Client: The target is a DUF4314 domain-containing protein from Macrococcus.

Target sequence: MMNMNRKRIEELKSEYPAGTFIVLNEMKGEPQMFSGLRGTVSKVDDLGQIHVNWENNSTLALNVDEDDFDVIGGVY

Starting nanobody, numbered sequentially along the chain: QVQLVESGGGLVQAGGSLRLSCAASGNIDNVKVAGWYRQTPGSQRELVATITGKIFSPAGNTNYVDSVKGRFTISGDNAKNTVYLQMSSLKPEDTAVYYCNLLKYDPVSGLYYDYWGQGTQVTVSS

Co-folded model of the target and the binder:
Amino acid sequence: MMNMNRKRIEELKSEYPAGTFIVLNEMKGEPQMFSGLRGTVSKVDDLGQIHVNWENNSTLALNVDEDDFDVIGGVY
Amino acid sequence: QVQLVESGGGLVQAGGSLRLSCAASGNIDNVKVAGWYRQTPGSQRELVATITGKIFSPAGNTNYVDSVKGRFTISGDNAKNTVYLQMSSLKPEDTAVYYCNLLKYDPVSGLYYDYWGQGTQVTVSS
């Protein structure tokens, strides 16, 4: 298991504040988590996991080292 | 920029069918996701279906929320730059304004942006 240090966790909390919009590209091993699924970050926890409220009502967290996603910049 | 125009909504009896269209015009390069969403008054806009990969092609990867699986089909048509939602076995609880959405990459800003249509009303009577 990767030992994520305190500094890296604080960087993730700053990078992904609550309210950040995201789109999933891939979450391996989770067939309900399809490419193109949207979510909103609720928090980054003290283990460095990004908690997300997903459009499909999943509460699975993102692991930045294993999961592929992008940030949505806004609405035109 | 992209403009989205939904059409095909209307009044239909329960058990009926409707086909919604979302015609895209302007620059449709770099579309990552197309989707249909719906909203009733006083509620948040909710996901209905998405298509990824080849958005304006029958080869796109489609996904649905559980409440519409087996009843609704999202598809694309490259010749018309249009995304469809074929709705069958309609229920009164499907009554909502339906919105088309595109998520598109903007290479100038390096960011993704949502584009929304103005919506089309679907009303399913008992």

Consultant: The structures and the direction of every binding change are computed predictions, unconfirmed by measurement.

Client: The first trial makes L103M and L111R in the nanobody's CDR3. What happens?

Consultant: The pair brings a large predicted loss. L103 rests against target V23, R38 and I72, and L111 against target G73. With methionine and arginine there, no reliable bound arrangement emerges, and the two effects cannot be separated.

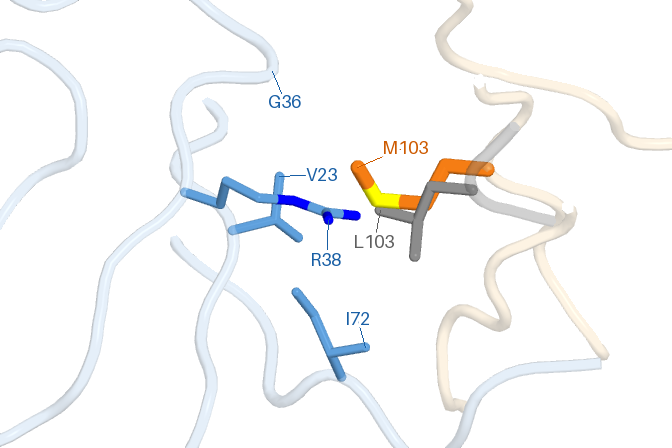
L103M is shown near target V23, R38 and I72, with the old side chain gray, the new one orange and target residues blue. These views use one predicted model apiece and draw its polar contacts as dashes; a bond that most other predictions lack is treated as absent in the text.

Client: What about V33L, in CDR1?

Consultant: Predicted binding is essentially unchanged. Valine sits against target G36, while leucine only grazes target V23, G36 and R38. The starting design remains the current lead.

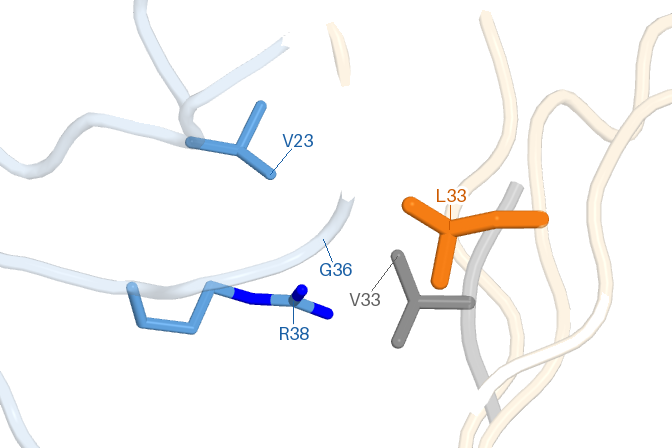
V33L is shown with target V23, G36 and R38.

Client: And T50D in CDR2, together with L111I?

Consultant: The predicted loss is large, with no dependable placement on the target. T50 normally lies against target F34. A charged aspartate may suit that aromatic neighbor poorly, but L111I could also contribute.

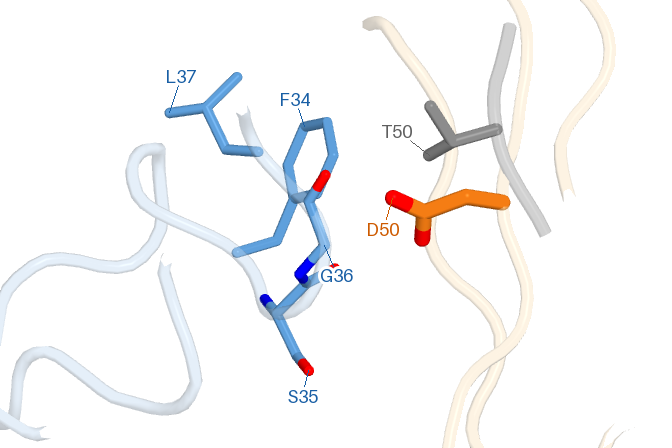
T50D is shown with target F34, S35 and G36.

Client: How does I55P, in CDR2, fare?

Consultant: There is no clear predicted change, so it is set aside. Neither side chain makes lasting contact with the target, although the nanobody's framework Y37 picks up a hydrogen bond to target R38.

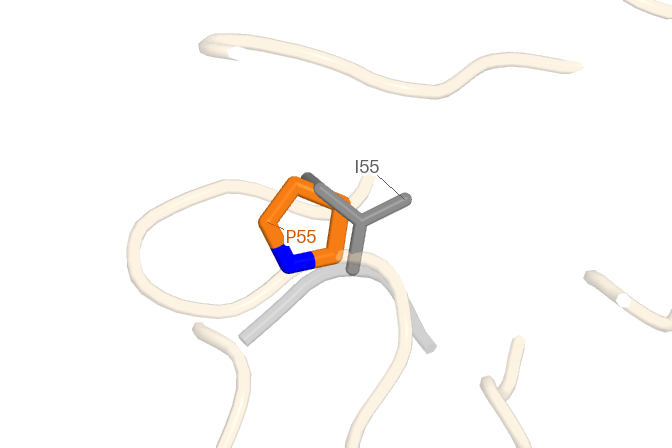
I55P is shown with no target residue close enough to draw.

Client: Suppose we make T50V.

Consultant: That gives a predicted gain and becomes the current lead. Valine keeps threonine's contact with target F34 and adds target G36. Exchanging a hydroxyl for a methyl preserves the shape and plausibly suits this nonpolar patch. Elsewhere, nanobody Y37 bonds to target R38, and L111 and Y112 reach target V71, while K32 lets go of target V23 and N25.

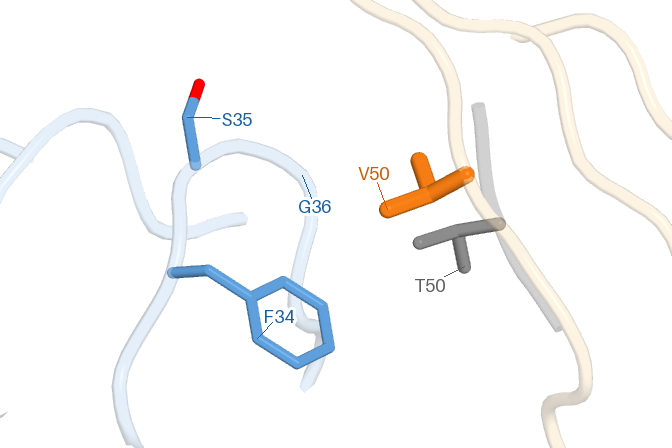
T50V is shown with target F34, S35 and G36.

Client: What does V50Y with L111V do?

Consultant: It causes a large predicted loss. V50 touches target F34 and G36, and L111 touches target V71 and G73, but the variant has no trustworthy bound position. Tyrosine may be too bulky, though L111V clouds that reading.

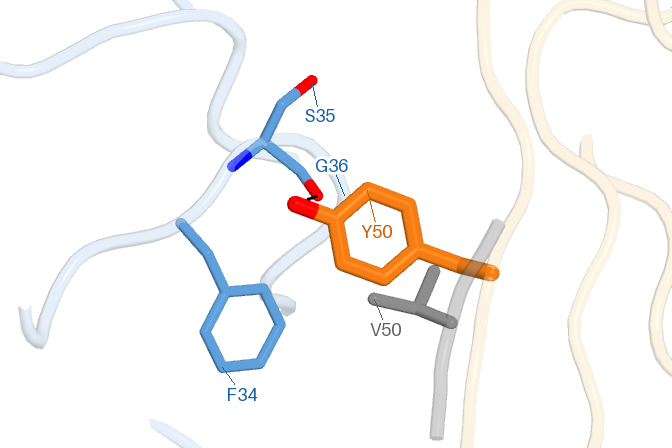
V50Y is shown with target F34, S35 and G36.

Client: And T52Q, in CDR2?

Consultant: Here the result is a predicted loss. Threonine both hydrogen-bonds to target S35 and nestles against it, whereas glutamine keeps only the bond. Nanobody V50 also leaves target G36. The longer side chain seems to fit less snugly, even though nanobody K32 gains polar contacts with target N25 and D70.

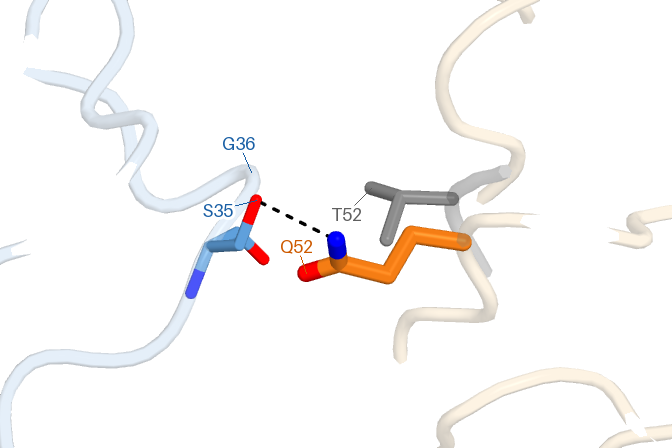
T52Q is shown with target S35 and G36.

Client: What about L103I plus L111G?

Consultant: Predicted binding stays about level, so the current lead stands. Isoleucine preserves leucine's contacts with target V23, R38 and I72. Glycine gives up target V71 and G73, and nanobody Y37 and Y112 each lose a hydrogen bond. The side chain at 111 therefore looks dispensable, at least alongside I103.

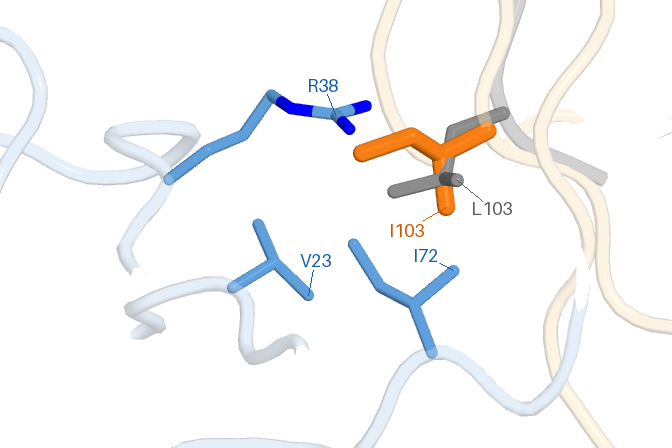
L103I is shown with target V23, R38 and I72.

Client: Does D29S, in CDR1, alter anything?

Consultant: No appreciable change is predicted, and it is left out. Neither aspartate nor serine steadily touches the target.

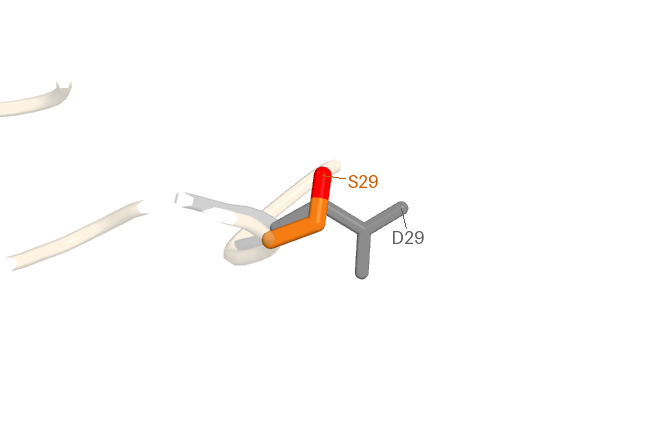
D29S is shown with no target residue within drawing range.

Client: How about D114T, in CDR3?

Consultant: The prediction is neutral, and D114 stays. Its salt bridge to target R38 becomes a hydrogen bond with threonine. The backbone bonds to target G74 and Y76 survive, as does contact with target V75, suggesting that the charge itself is optional.

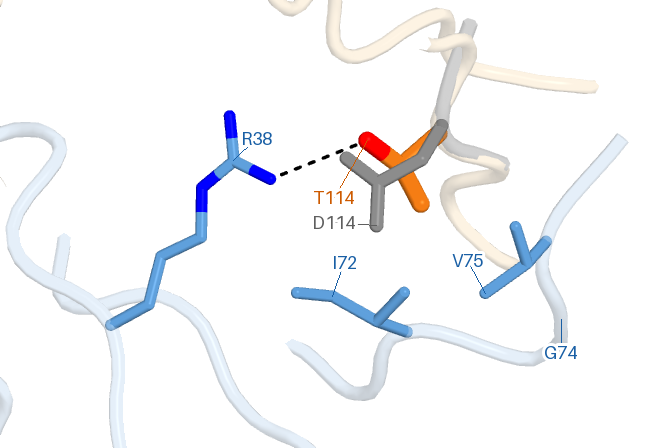
D114T is shown with target R38, G74 and V75.

Client: What does V33L do in the design carrying V50?

Consultant: It yields a predicted gain, making a new current lead. Valine only brushes target G36 here, and the longer leucine settles against it. Neighboring nanobody K32 gains contact with target V23, a hydrogen bond to target N25 and a salt bridge to target D70. Since V33L was neutral earlier, its benefit appears to depend on V50.

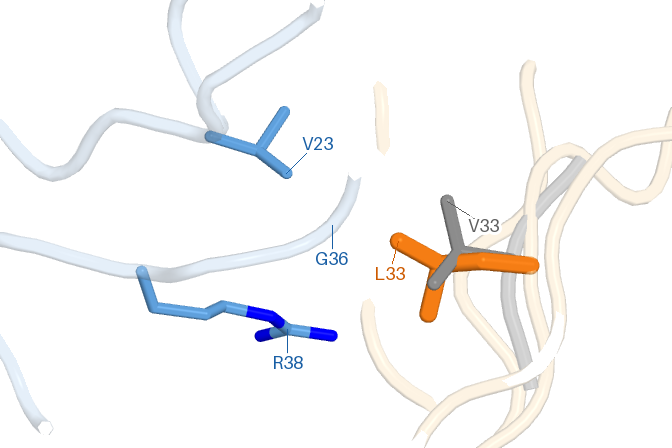
V33L is shown beside target V23, G36 and R38.

Client: And Y115F, in CDR3?

Consultant: Predicted binding holds steady, so Y115 is retained. Both rings lie against target Y76, which suggests that the hydroxyl adds little.

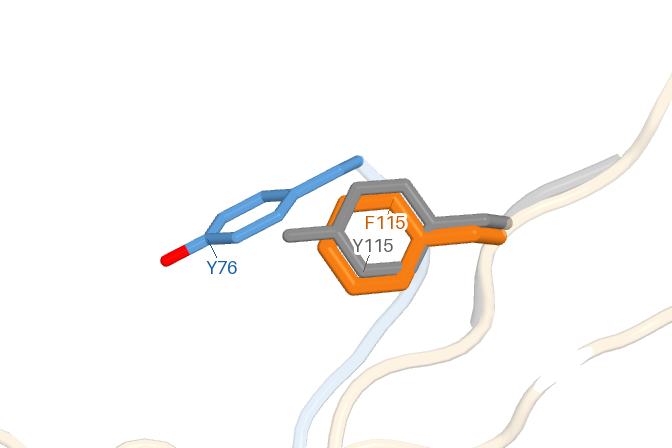
Y115F is shown with target Y76.

Client: What if D29S and I55P are combined?

Consultant: Together they produce a predicted gain, and both enter the current lead. Neither position touches the target consistently, before or after. Nanobody T52 gains a hydrogen bond to target S35, while L33 slips off target G36. Each replacement was neutral alone in an earlier design. An effect on loop shape is possible, but the contacts do not really explain the result.

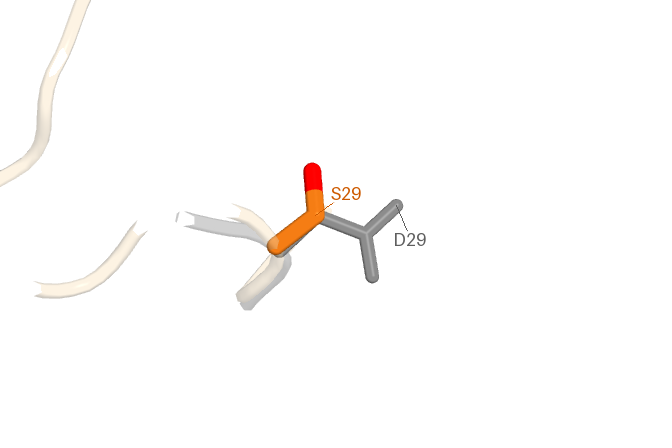
D29S is shown without target residues, none being near enough.

Client: What happens with V50T?

Consultant: A large predicted loss follows. Threonine hydrogen-bonds to the backbone of target S35 but gives up valine's packing against target F34 and G36. Nanobody T52 loses its bond to target S35, and L47 parts from target E55. This reversal supports a preference for a nonpolar side chain at 50.

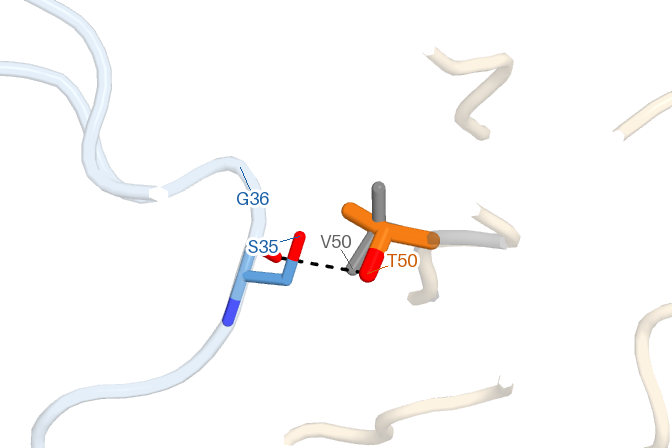
V50T is shown with target S35 and G36, the old binder overlaid on the new pose.

Client: And Y112R, in CDR3?

Consultant: That comes out as a large predicted loss. Arginine keeps tyrosine's contact with target D70 and its backbone bond to target G73, adding a salt bridge to that aspartate and contact with target I72. However, nanobody K32 loses target V23, N25 and D70. The two positive side chains may compete for one acidic partner.

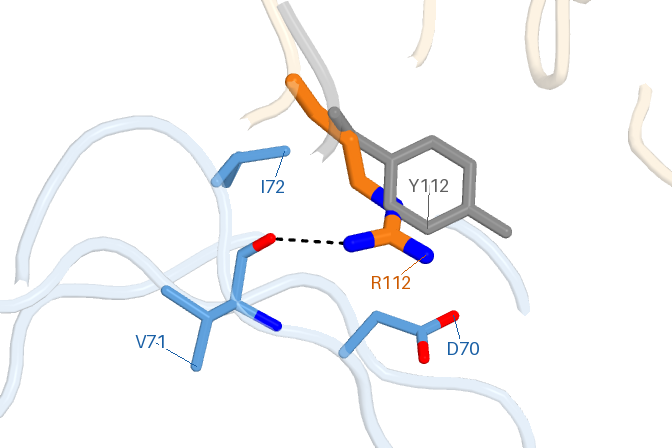
Y112R is shown with target D70, V71 and I72.

Client: How do L103Y and Y113R fare together?

Consultant: They lead to a large predicted loss, leaving no credible bound arrangement. L103 ordinarily meets target V23 and I72, while Y113 lies along target G73, G74 and Y76. Crowding at 103 or removal of the ring at 113 could be responsible.

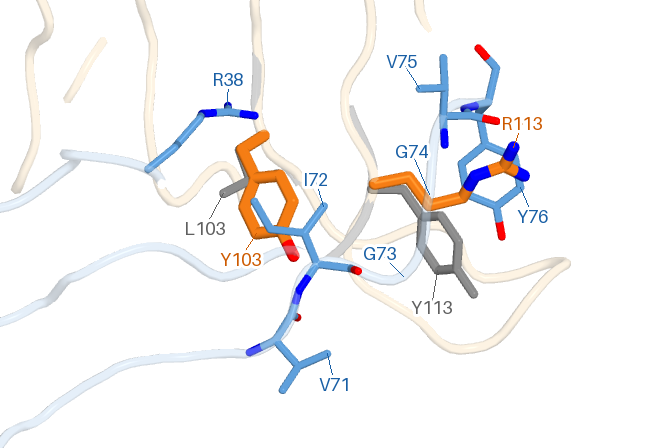
L103Y and Y113R are shown near target R38, I72, G73, G74 and Y76, with the variant overlaid on the earlier design's pose.

Client: What about N101P, in CDR3?

Consultant: The predicted loss is large. Asparagine hydrogen-bonds to target R38, while proline, lacking a polar side chain, scarcely reaches it and may also distort the backbone. Nanobody V50 loses target G36 and T52 its bond to target S35, despite a new backbone bond between nanobody W116 and target Y76.

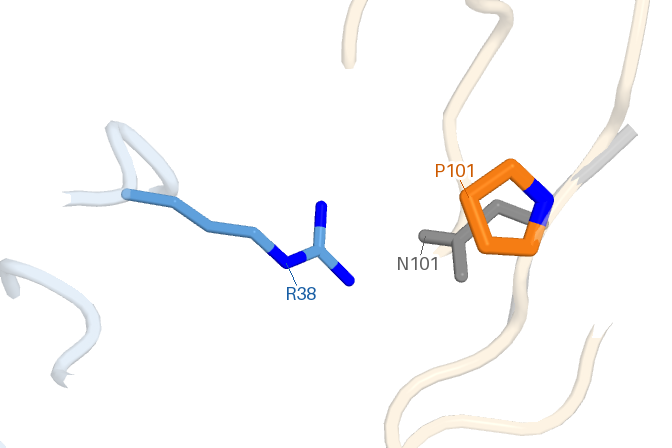
N101P is shown with target R38.

Client: Which design is best overall?

Consultant: The one carrying D29S, V33L, T50V and I55P. It shows a large predicted gain over the start, with moderate confidence in the modelled interface.

Final sequence: QVQLVESGGGLVQAGGSLRLSCAASGNISNVKLAGWYRQTPGSQRELVAVITGKPFSPAGNTNYVDSVKGRFTISGDNAKNTVYLQMSSLKPEDTAVYYCNLLKYDPVSGLYYDYWGQGTQVTVSS

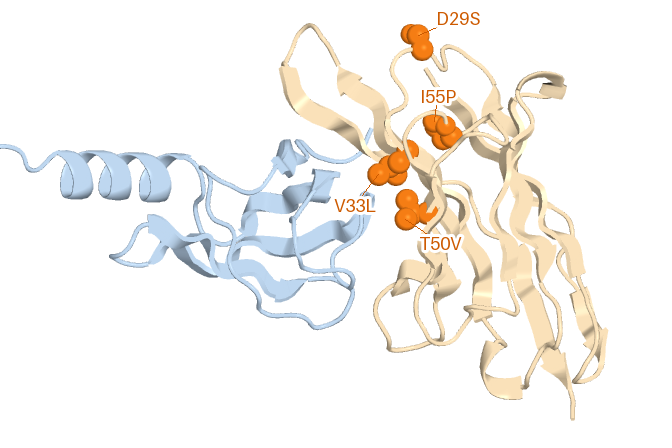
The final complex is shown with the target pale blue, the binder pale orange and the changed side chains as orange spheres.

Client: So what does this target want from a binder?

Consultant: The predictions favor a compact nonpolar side chain at nanobody position 50, against target F34 and G36, and a short polar one at 52, beside target S35. Framework L47 and N63 also cover target F34, while Y37 bonds to target R38 and E55.

In CDR3, they favor a hydrogen-bonding side chain at 101 for target R38, and leucine or perhaps isoleucine at 103 for target V23 and I72. Nanobody residues 112 to 115 follow the target's tail through backbone bonds and aromatic packing, with room for threonine at 114 or phenylalanine at 115. In CDR1, K32 engages target V23, N25 and D70, while L33 and the S29 and P55 pair help in context.

They disfavor threonine at 50, glutamine at 52, proline at 101 and arginine at 112. Charge or bulk at 50 and bulk at 103 are also suspect, though tested only in pairs. A new polar contact is not expected to help if it displaces several existing interactions.